User: A methionine on a helix of a bacterial DUF1273 domain-containing protein faces the sheet of an 87-residue minibinder.

The target is: MTRLAVTGHRGLPQQTTMLVEHALRSELEKYGESLIGLSCIADGADALFARAVLDQGGSLIVVVPAANYREKLPEEHHADYDELFSRASEIIRLDFPDSTAESHMTASVKMIELADRLVAVWDGKPARGYGGTADVVAAARERDLPVTVIWPDGAERD

The starting binder is: QRKERKLLYIAPAKDKNLPPGAVDLYLMIPRKTYNPARFFVLVEKDGKIVVEEYPARVDGDTVTVKFDDGTTRTLPIPPSVVKRMRQ

The predicted pose of the binder on its target:
């Protein structure tokens, strides 16, 4: 079984969402049904990845970075979060009270430590704040974890 | 505003009565109602993915799409997607 962690941009524009999801599903096909995905199920890349893993018959491990993580996600994302969460095979809860850049980065490092590869939905640019996609990619590379970058032609971050 | 609509992946495009090169299908609906809907077809052209958008109407577990040539197609909406429409 292959374990893939995800990192990537949140709040993607509509067209980028469709392009990225197509590219993600195409990439994940090579792993088959033996795939185990790790995700925090944030809006954007995390959720697209989680759904693609489950849709092809893989297993999902959900990481919850903090006690109030779900509360701090956009309200319109809660239904998708709850559905994907309910389909998880394993839940890993970190011991942080608050959803912060620190708890998010700690969750990302936890996923990297458990994974065979990182899939990064990433425009290749520096992080706009601590724990952004570029920081997680750097953490993976420092640990010699293979990184697959997904950013298809036509994708725009905002 | 994006908060007022949801975008739903329906299925891989499987041929019949869809634009040549179609690979993926999406439905966009208002969050509080199902209509007016928009239907998106991802099409592979010259090694790139192009997104094509069409007007659509949801009726129960089907969607009727109006293409540029004036023809319409009625497609089933998978049960798992219907569930997400109701959320």
């Amino acid at each position: 079984m292959t374990r893939l962690a995800v990192t990537g941009h949140r709040g993607l524009p509509q067209q980028t969402t469709m392009l990225v999801e197509h590219a993600l599903r195409s990439e994940l096909e090579k792993y088959g049904e033996s795939l185990i995905g790790l995700s925090c199920i944030a809006d954007g890349a995390d959720a697209l990845f989680a759904r693609a893993v489950l849709d092809q018959g893989g297993s999902l491990i959900v990481v919850v970075p903090a006690a109030n993580y779900r509360e701090k996600l956009p309200e319109e994302h809660h239904a998708d979060y709850d559905e994907l969460f309910s389909r998880a095979s394993e839940i890993i809860r970190l011991d942080f009270p608050d959803s912060t850049a620190e708890s998010h980065m700690t969750a990302s490092v936890k996923m990297i430590e458990l994974a065979d590869r990182l899939v990064a939905v990433w425009d290749g640019k520096p992080a706009r704040g601590y724990g952004g996609t570029a920081d997680v990619v750097a953490a993976a590379r420092e640990r010699d974890l293979p990184v697959t970058v997904i950013w298809p032609d036509g994708a725009e971050r905002d | 505003q994006r908060k007022e609509r949801k975008l739903l992946y329906i299925a891989p495009a499987k041929d019949k009565n869809l634009p040549p090169g179609a690979v993926d299908l999406y439905l966009m609906i208002p969050r509080k109602t199902y209509n007016p809907a928009r239907f998106f077809v991802l099409v592979e052209k010259d090694g790139k993915i192009v997104v094509e958008e069409y007007p659509a109407r949801v009726d129960g577990d089907t969607v009727t799409v109006k293409f540029d040539d004036g023809t319409t197609r009625t497609l089933p909406i998978p049960p798992s997607v219907v569930k997400r429409m109701r959320q």

How do they meet?

Model: Every structure and binding effect described here is computed, not measured. The binder's strands cover that methionine, Met18, and the target helix from Gln14 to Arg25. Binder loops reach the target's Glu76, and a binder helix approaches its Arg51, Asp80 and Glu83.

User: With the starting binder as the reference, is binding enhanced by mutating its isoleucine 49 to phenylalanine?

Model: No, predicted binding is essentially unaltered, so isoleucine stays. Either side chain rests on the target's Leu19 and His22 from the fourth strand. The ring finds no new partner, and some packing elsewhere is lost.

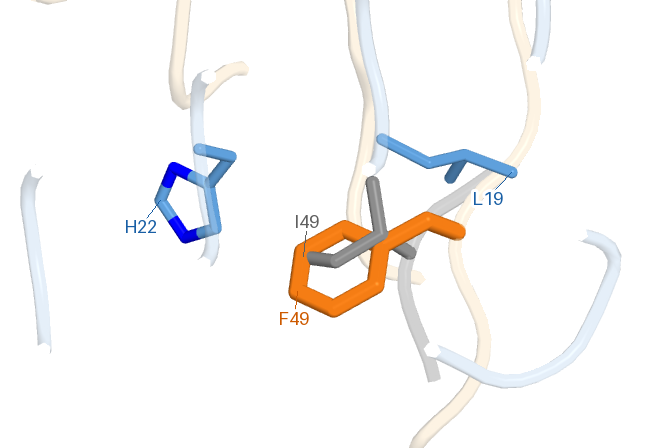
Isoleucine 49 (gray) to phenylalanine (orange), with the target's Leu19 and His22 in blue. The close-ups each come from a single predicted structure, whose polar contacts are dashed; the discussion ignores those that don't recur across predictions.

User: What is the expected binding outcome of alanine 11 to glycine?

Model: Probably improved binding, and this becomes the reference. Neither residue at this first-strand position keeps in touch with the target, so contacts don't explain the predicted gain.

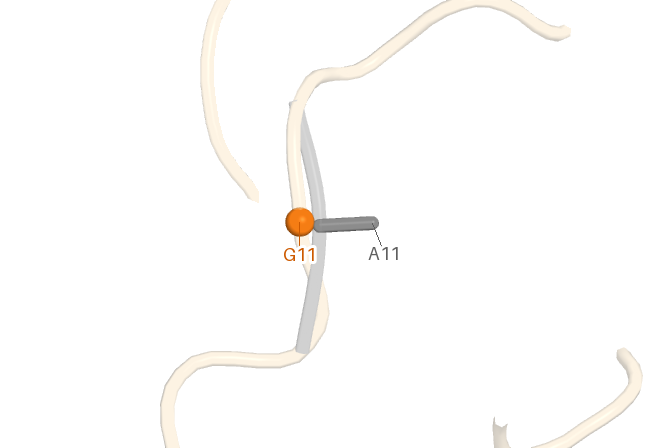
Alanine 11 to glycine, with no target residue near enough to draw.

User: If phenylalanine 40 were changed to tyrosine, would binding suffer?

Model: No, it is predicted to hold steady, and the reference stands. Both rings lie against the target's Met18 from the third strand. Tyrosine also touches and hydrogen-bonds to the target's Gln14, without evident benefit.

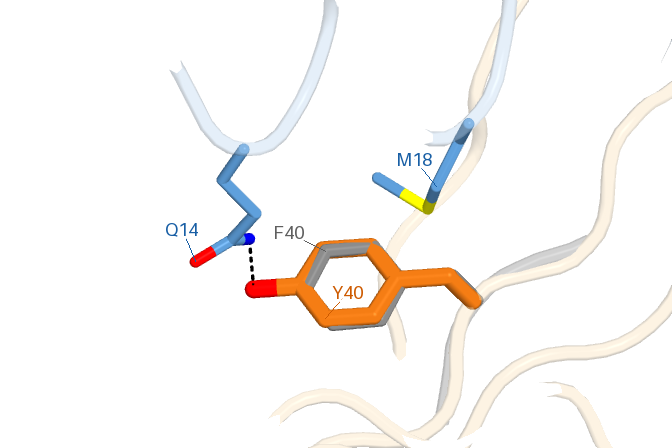
Phenylalanine 40 to tyrosine, beside the target's Gln14 and Met18.

User: Is binding lost with arginine 84 to glutamate?

Model: Yes, modelled binding declines, so arginine stays. From the binder's helix, it forms a salt bridge with the target's Asp80, despite lying against the target's positive Arg51. Glutamate puts a negative charge near Asp80, probably turning attraction into repulsion.

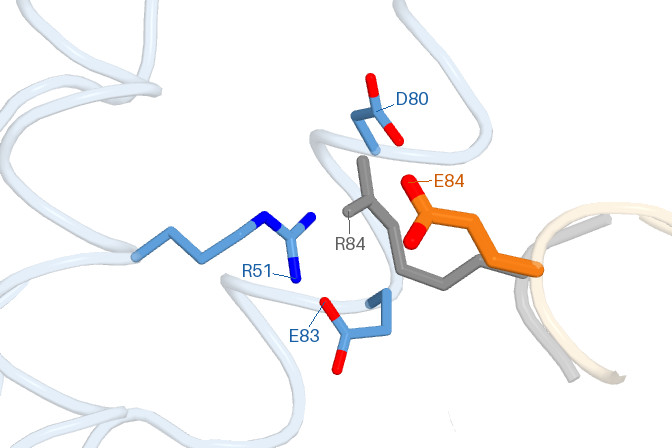
Arginine 84 to glutamate, with the target's Arg51, Asp80 and Glu83.

User: Where does arginine 31 to aspartate land relative to the reference?

Model: Below it in the predictions, so it is dropped. This loop arginine only grazes the target's Glu76, but with aspartate both that contact and the one from the binder's Lys3 disappear. An acid may be unwelcome near Glu76.

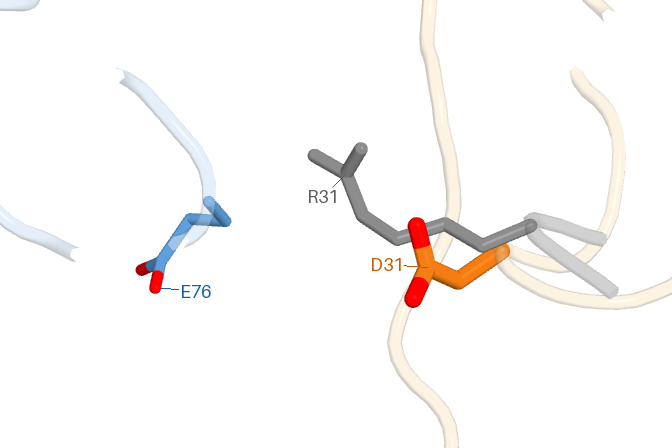
Arginine 31 to aspartate, near the target's Glu76.

User: Is aspartate 24 to tryptophan something I'd regret ordering?

Model: Probably; predicted binding gets much worse, and aspartate is kept. It hydrogen-bonds to the target's His22 from the second strand. Tryptophan spreads over the target's Glu21, His22 and Arg25 but loses that bond, and the binder's Val23 leaves His22. Broader contact apparently cannot replace a small, well-placed polar group.

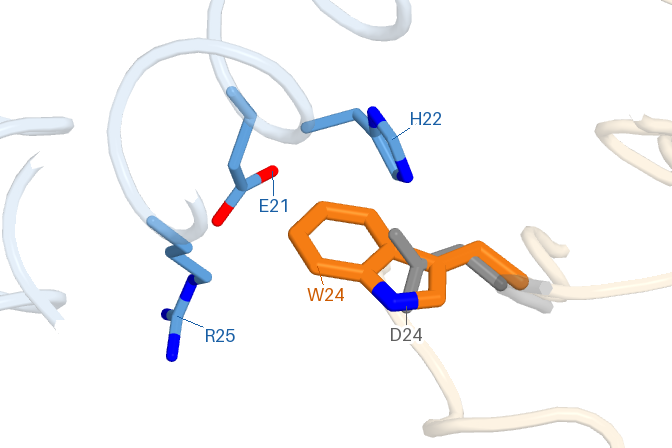
Aspartate 24 to tryptophan, with the target's Glu21, His22 and Arg25.

User: Is binding enhanced by leucine 42 to alanine?

Model: No, computed binding is greatly diminished, so leucine remains. It reaches from the third strand to the target's Met18 and His22, which alanine seems too short to do. The binder's Tyr26 also trades its hold on the target's Glu21 for a hydrogen bond to the Met18 backbone, suggesting a wider rearrangement.

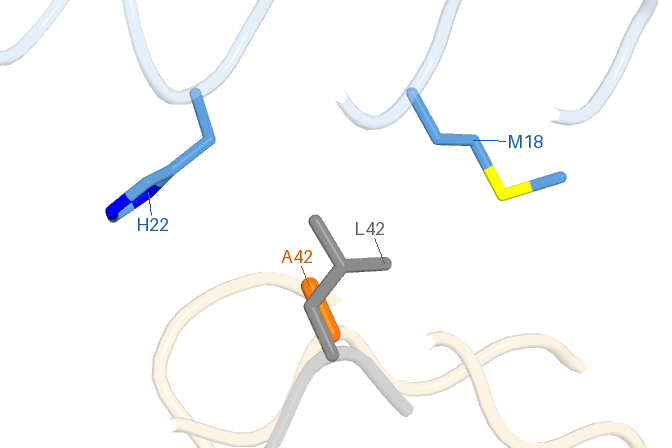
Leucine 42 to alanine, facing the target's Met18 and His22.

User: What is the expected outcome of combining leucine 7 to tyrosine, valine 23 to glutamate and arginine 84 to tyrosine?

Model: Binding is expected to be sharply diminished, and none is kept. In the reference, first-strand Leu7 touches the target's Thr17 and Met18, second-strand Val23 its His22, and Arg84 its Arg51 and Asp80. The variant cannot be placed reliably on the target, so its contacts are unknown, and no single mutation can be blamed.

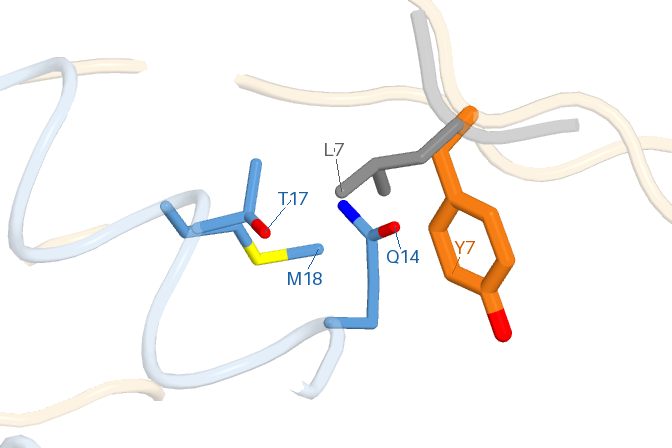
Leucine 7 to tyrosine, with the target's Gln14, Thr17 and Met18.

User: Would binding suffer with tyrosine 26 to histidine?

Model: No, it is actually predicted to improve, making this the reference. The smaller second-strand ring still meets the target's Met18 and Glu21, though the hydrogen bond to Glu21 goes. Meanwhile the binder's Asp24 and Met28 settle against the target's His22 and Gln14, respectively, and its Lys48 forms a salt bridge with the target's Asp153. The gain may come from this better overall fit.

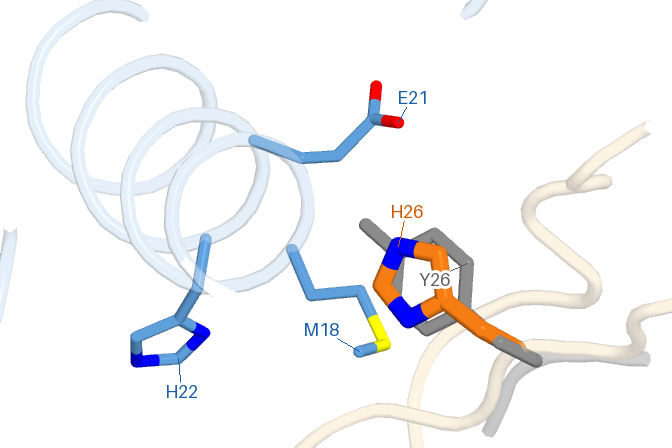
Tyrosine 26 to histidine, with the target's Met18, Glu21 and His22.

User: Is binding lost with arginine 2 to lysine, lysine 3 to arginine and phenylalanine 40 to tyrosine together?

Model: No, it's preserved in the predictions, and the reference is unchanged. The binder's loop swaps conserve charge: position 2 now just brushes the target's Gly11, and position 3 still meets its Glu76. Tyrosine again adds a hydrogen bond to the target's Gln14.

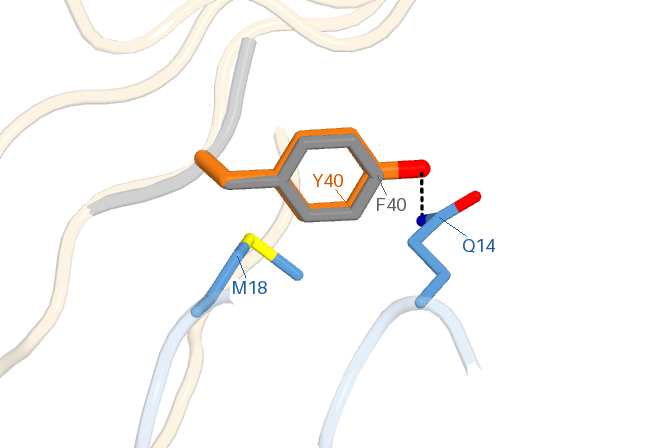
Phenylalanine 40 to tyrosine, with the target's Gln14 and Met18.

User: Where does a round combining arginine 2 to valine, phenylalanine 40 to isoleucine and arginine 84 to lysine land?

Model: Far below the reference in predicted binding, so it is discarded. Position 2 has no lasting contact either way, isoleucine still touches the target's Met18, and lysine pairs with the target's Glu83 instead of Asp80. The binder's His26, Met28 and Lys48 also lose contacts. The mutations' individual effects cannot be separated.

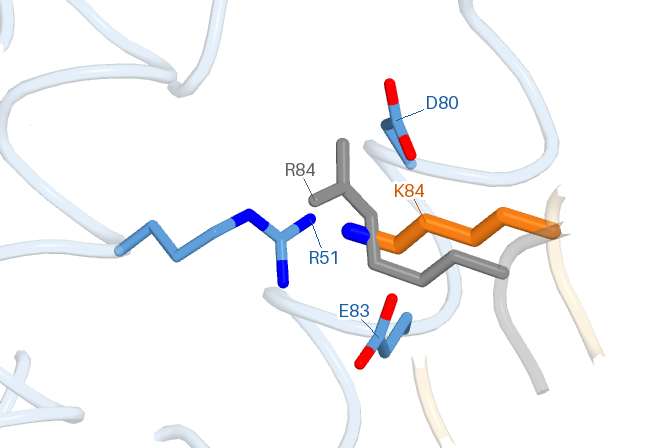
Arginine 84 to lysine, with the target's Arg51, Asp80 and Glu83.

User: Would I regret ordering leucine 7 to aspartate?

Model: Probably; modelled binding gets much worse, so leucine stays. It covers the target's Gln14, Thr17 and Met18, whereas aspartate hardly reaches the latter two. The binder's Val51 also loses Met18. A short, charged side chain is likely a poor partner for the nonpolar methionine.

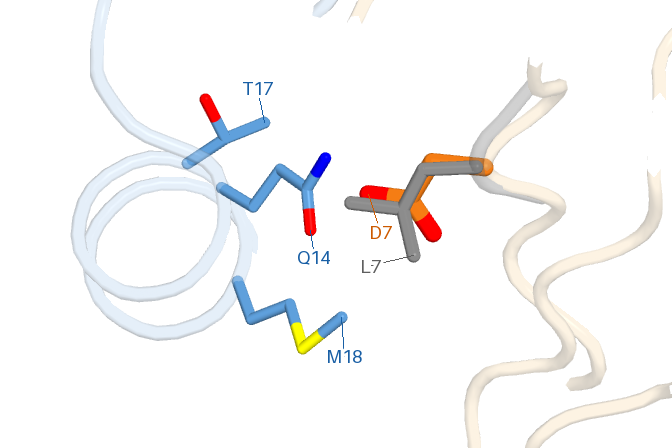
Leucine 7 to aspartate, with the target's Gln14, Thr17 and Met18.

User: Is binding enhanced by leucine 7 to lysine?

Model: No, it is predicted to be greatly diminished, and the reference holds. Of leucine's target partners, lysine retains only Gln14, and the binder's Val51 again leaves Met18. Since both charges fare badly, lost hydrophobic packing is the likely common cause.

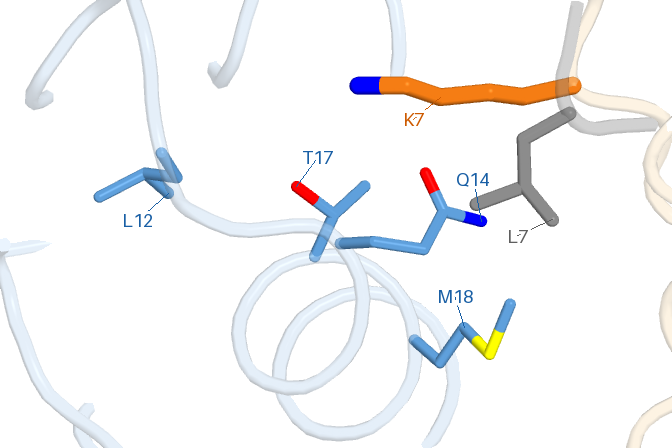
Leucine 7 to lysine, with the target's Leu12, Gln14, Thr17 and Met18.

User: What is the expected outcome of tyrosine 34 to proline, phenylalanine 40 to tyrosine and valine 51 to proline?

Model: Improved binding is expected, and all three enter the reference. Loop position 34 has no stable target contact before or after. Tyrosine adds its bond to the target's Gln14, and fourth-strand Pro51 keeps valine's target partners, Gln15, Met18 and Leu19. The binder's Arg2 now hydrogen-bonds to the target's Gly11 backbone and Arg31 rests on the target's Glu76, while Leu42 leaves the target's His22. Tyrosine alone makes no difference in an earlier round, so the prolines may help by restricting the backbone, but neither is tested alone.

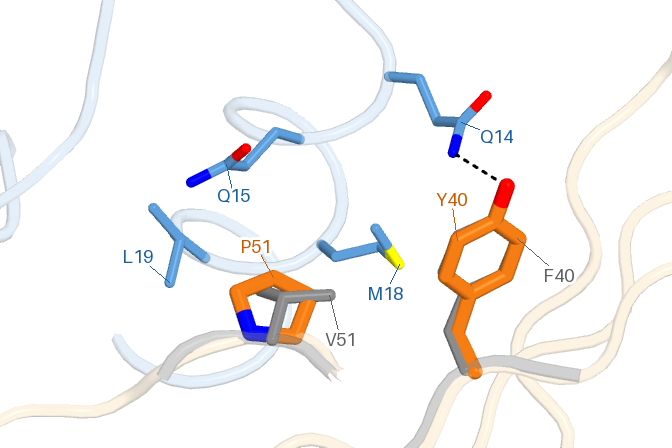
Valine 51 to proline and phenylalanine 40 to tyrosine, with the target's Gln14, Gln15, Met18 and Leu19.

User: If tyrosine 40 were changed to arginine, would binding suffer?

Model: Yes, predicted binding would suffer badly, so tyrosine remains. Arginine touches the target's Met18 but gives up Gln14, and the binder's Arg2 loses its bonds to the target's Gly11 and Leu12 backbone. New contacts elsewhere don't compensate. An aromatic face probably suits the methionine better than a flexible, charged chain.

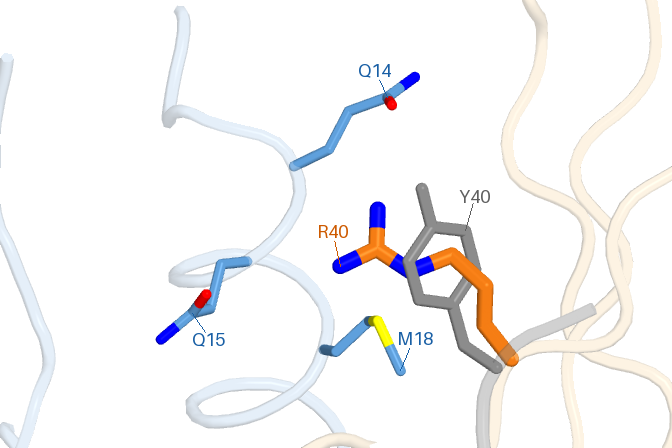
Tyrosine 40 to arginine, with the target's Gln14, Gln15 and Met18.

User: Is binding lost with lysine 3 to arginine, leucine 7 to phenylalanine and glutamine 87 to lysine?

Model: Yes, computed binding declines steeply, and none is kept. Before and after, position 3 only skims the target's Glu76, and terminal position 87 its Ala79 and Glu83. Phenylalanine keeps the target's Met18 but exchanges Thr17 for Gln14. A poorly fitting ring is a plausible cause, though this round doesn't isolate it.

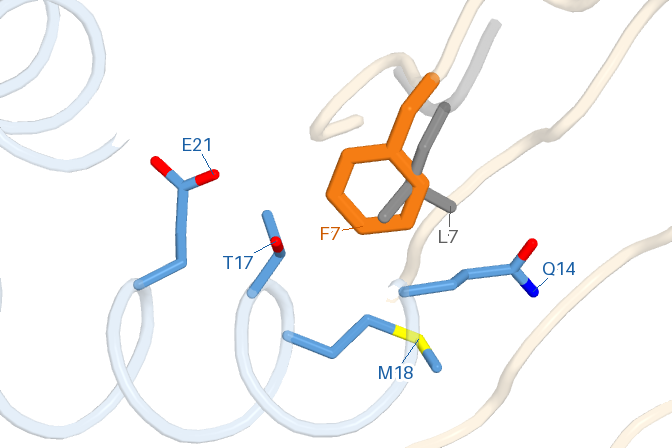
Leucine 7 to phenylalanine, with the target's Gln14, Thr17, Met18 and Glu21.

User: Which design comes out best?

Model: The one carrying alanine 11 to glycine, tyrosine 26 to histidine, tyrosine 34 to proline, phenylalanine 40 to tyrosine and valine 51 to proline. It is predicted to bind far better than the start, with a confidently modelled interface.

Its sequence is: QRKERKLLYIGPAKDKNLPPGAVDLHLMIPRKTPNPARFYVLVEKDGKIVPEEYPARVDGDTVTVKFDDGTTRTLPIPPSVVKRMRQ

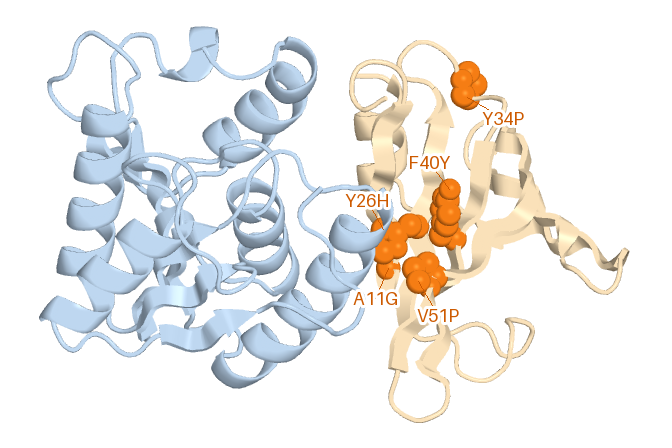
The final complex, with the target pale blue, the binder pale orange and the changed side chains as orange spheres.

User: What does this target want from a binder?

Model: The predictions favor closely fitted packing around the target's Met18: leucines at binder positions 7 and 42, phenylalanine or tyrosine at 40, histidine over tyrosine at 26, and proline or valine at 51. Isoleucine or phenylalanine at 49 covers the target's Leu19 and His22.

Around that patch, they favor the binder's Asp24 bonding to the target's His22, and arginines at 31 and 84 facing the target's acidic Glu76 and Asp80. Away from the interface, they favor glycine at 11, while proline at 34 is supported only in combination.

They argue against charge at binder position 7, arginine at 40, shortening 42 to alanine, tryptophan at 24, acids at 31 or 84 and, less certainly, aromatic rings at 7.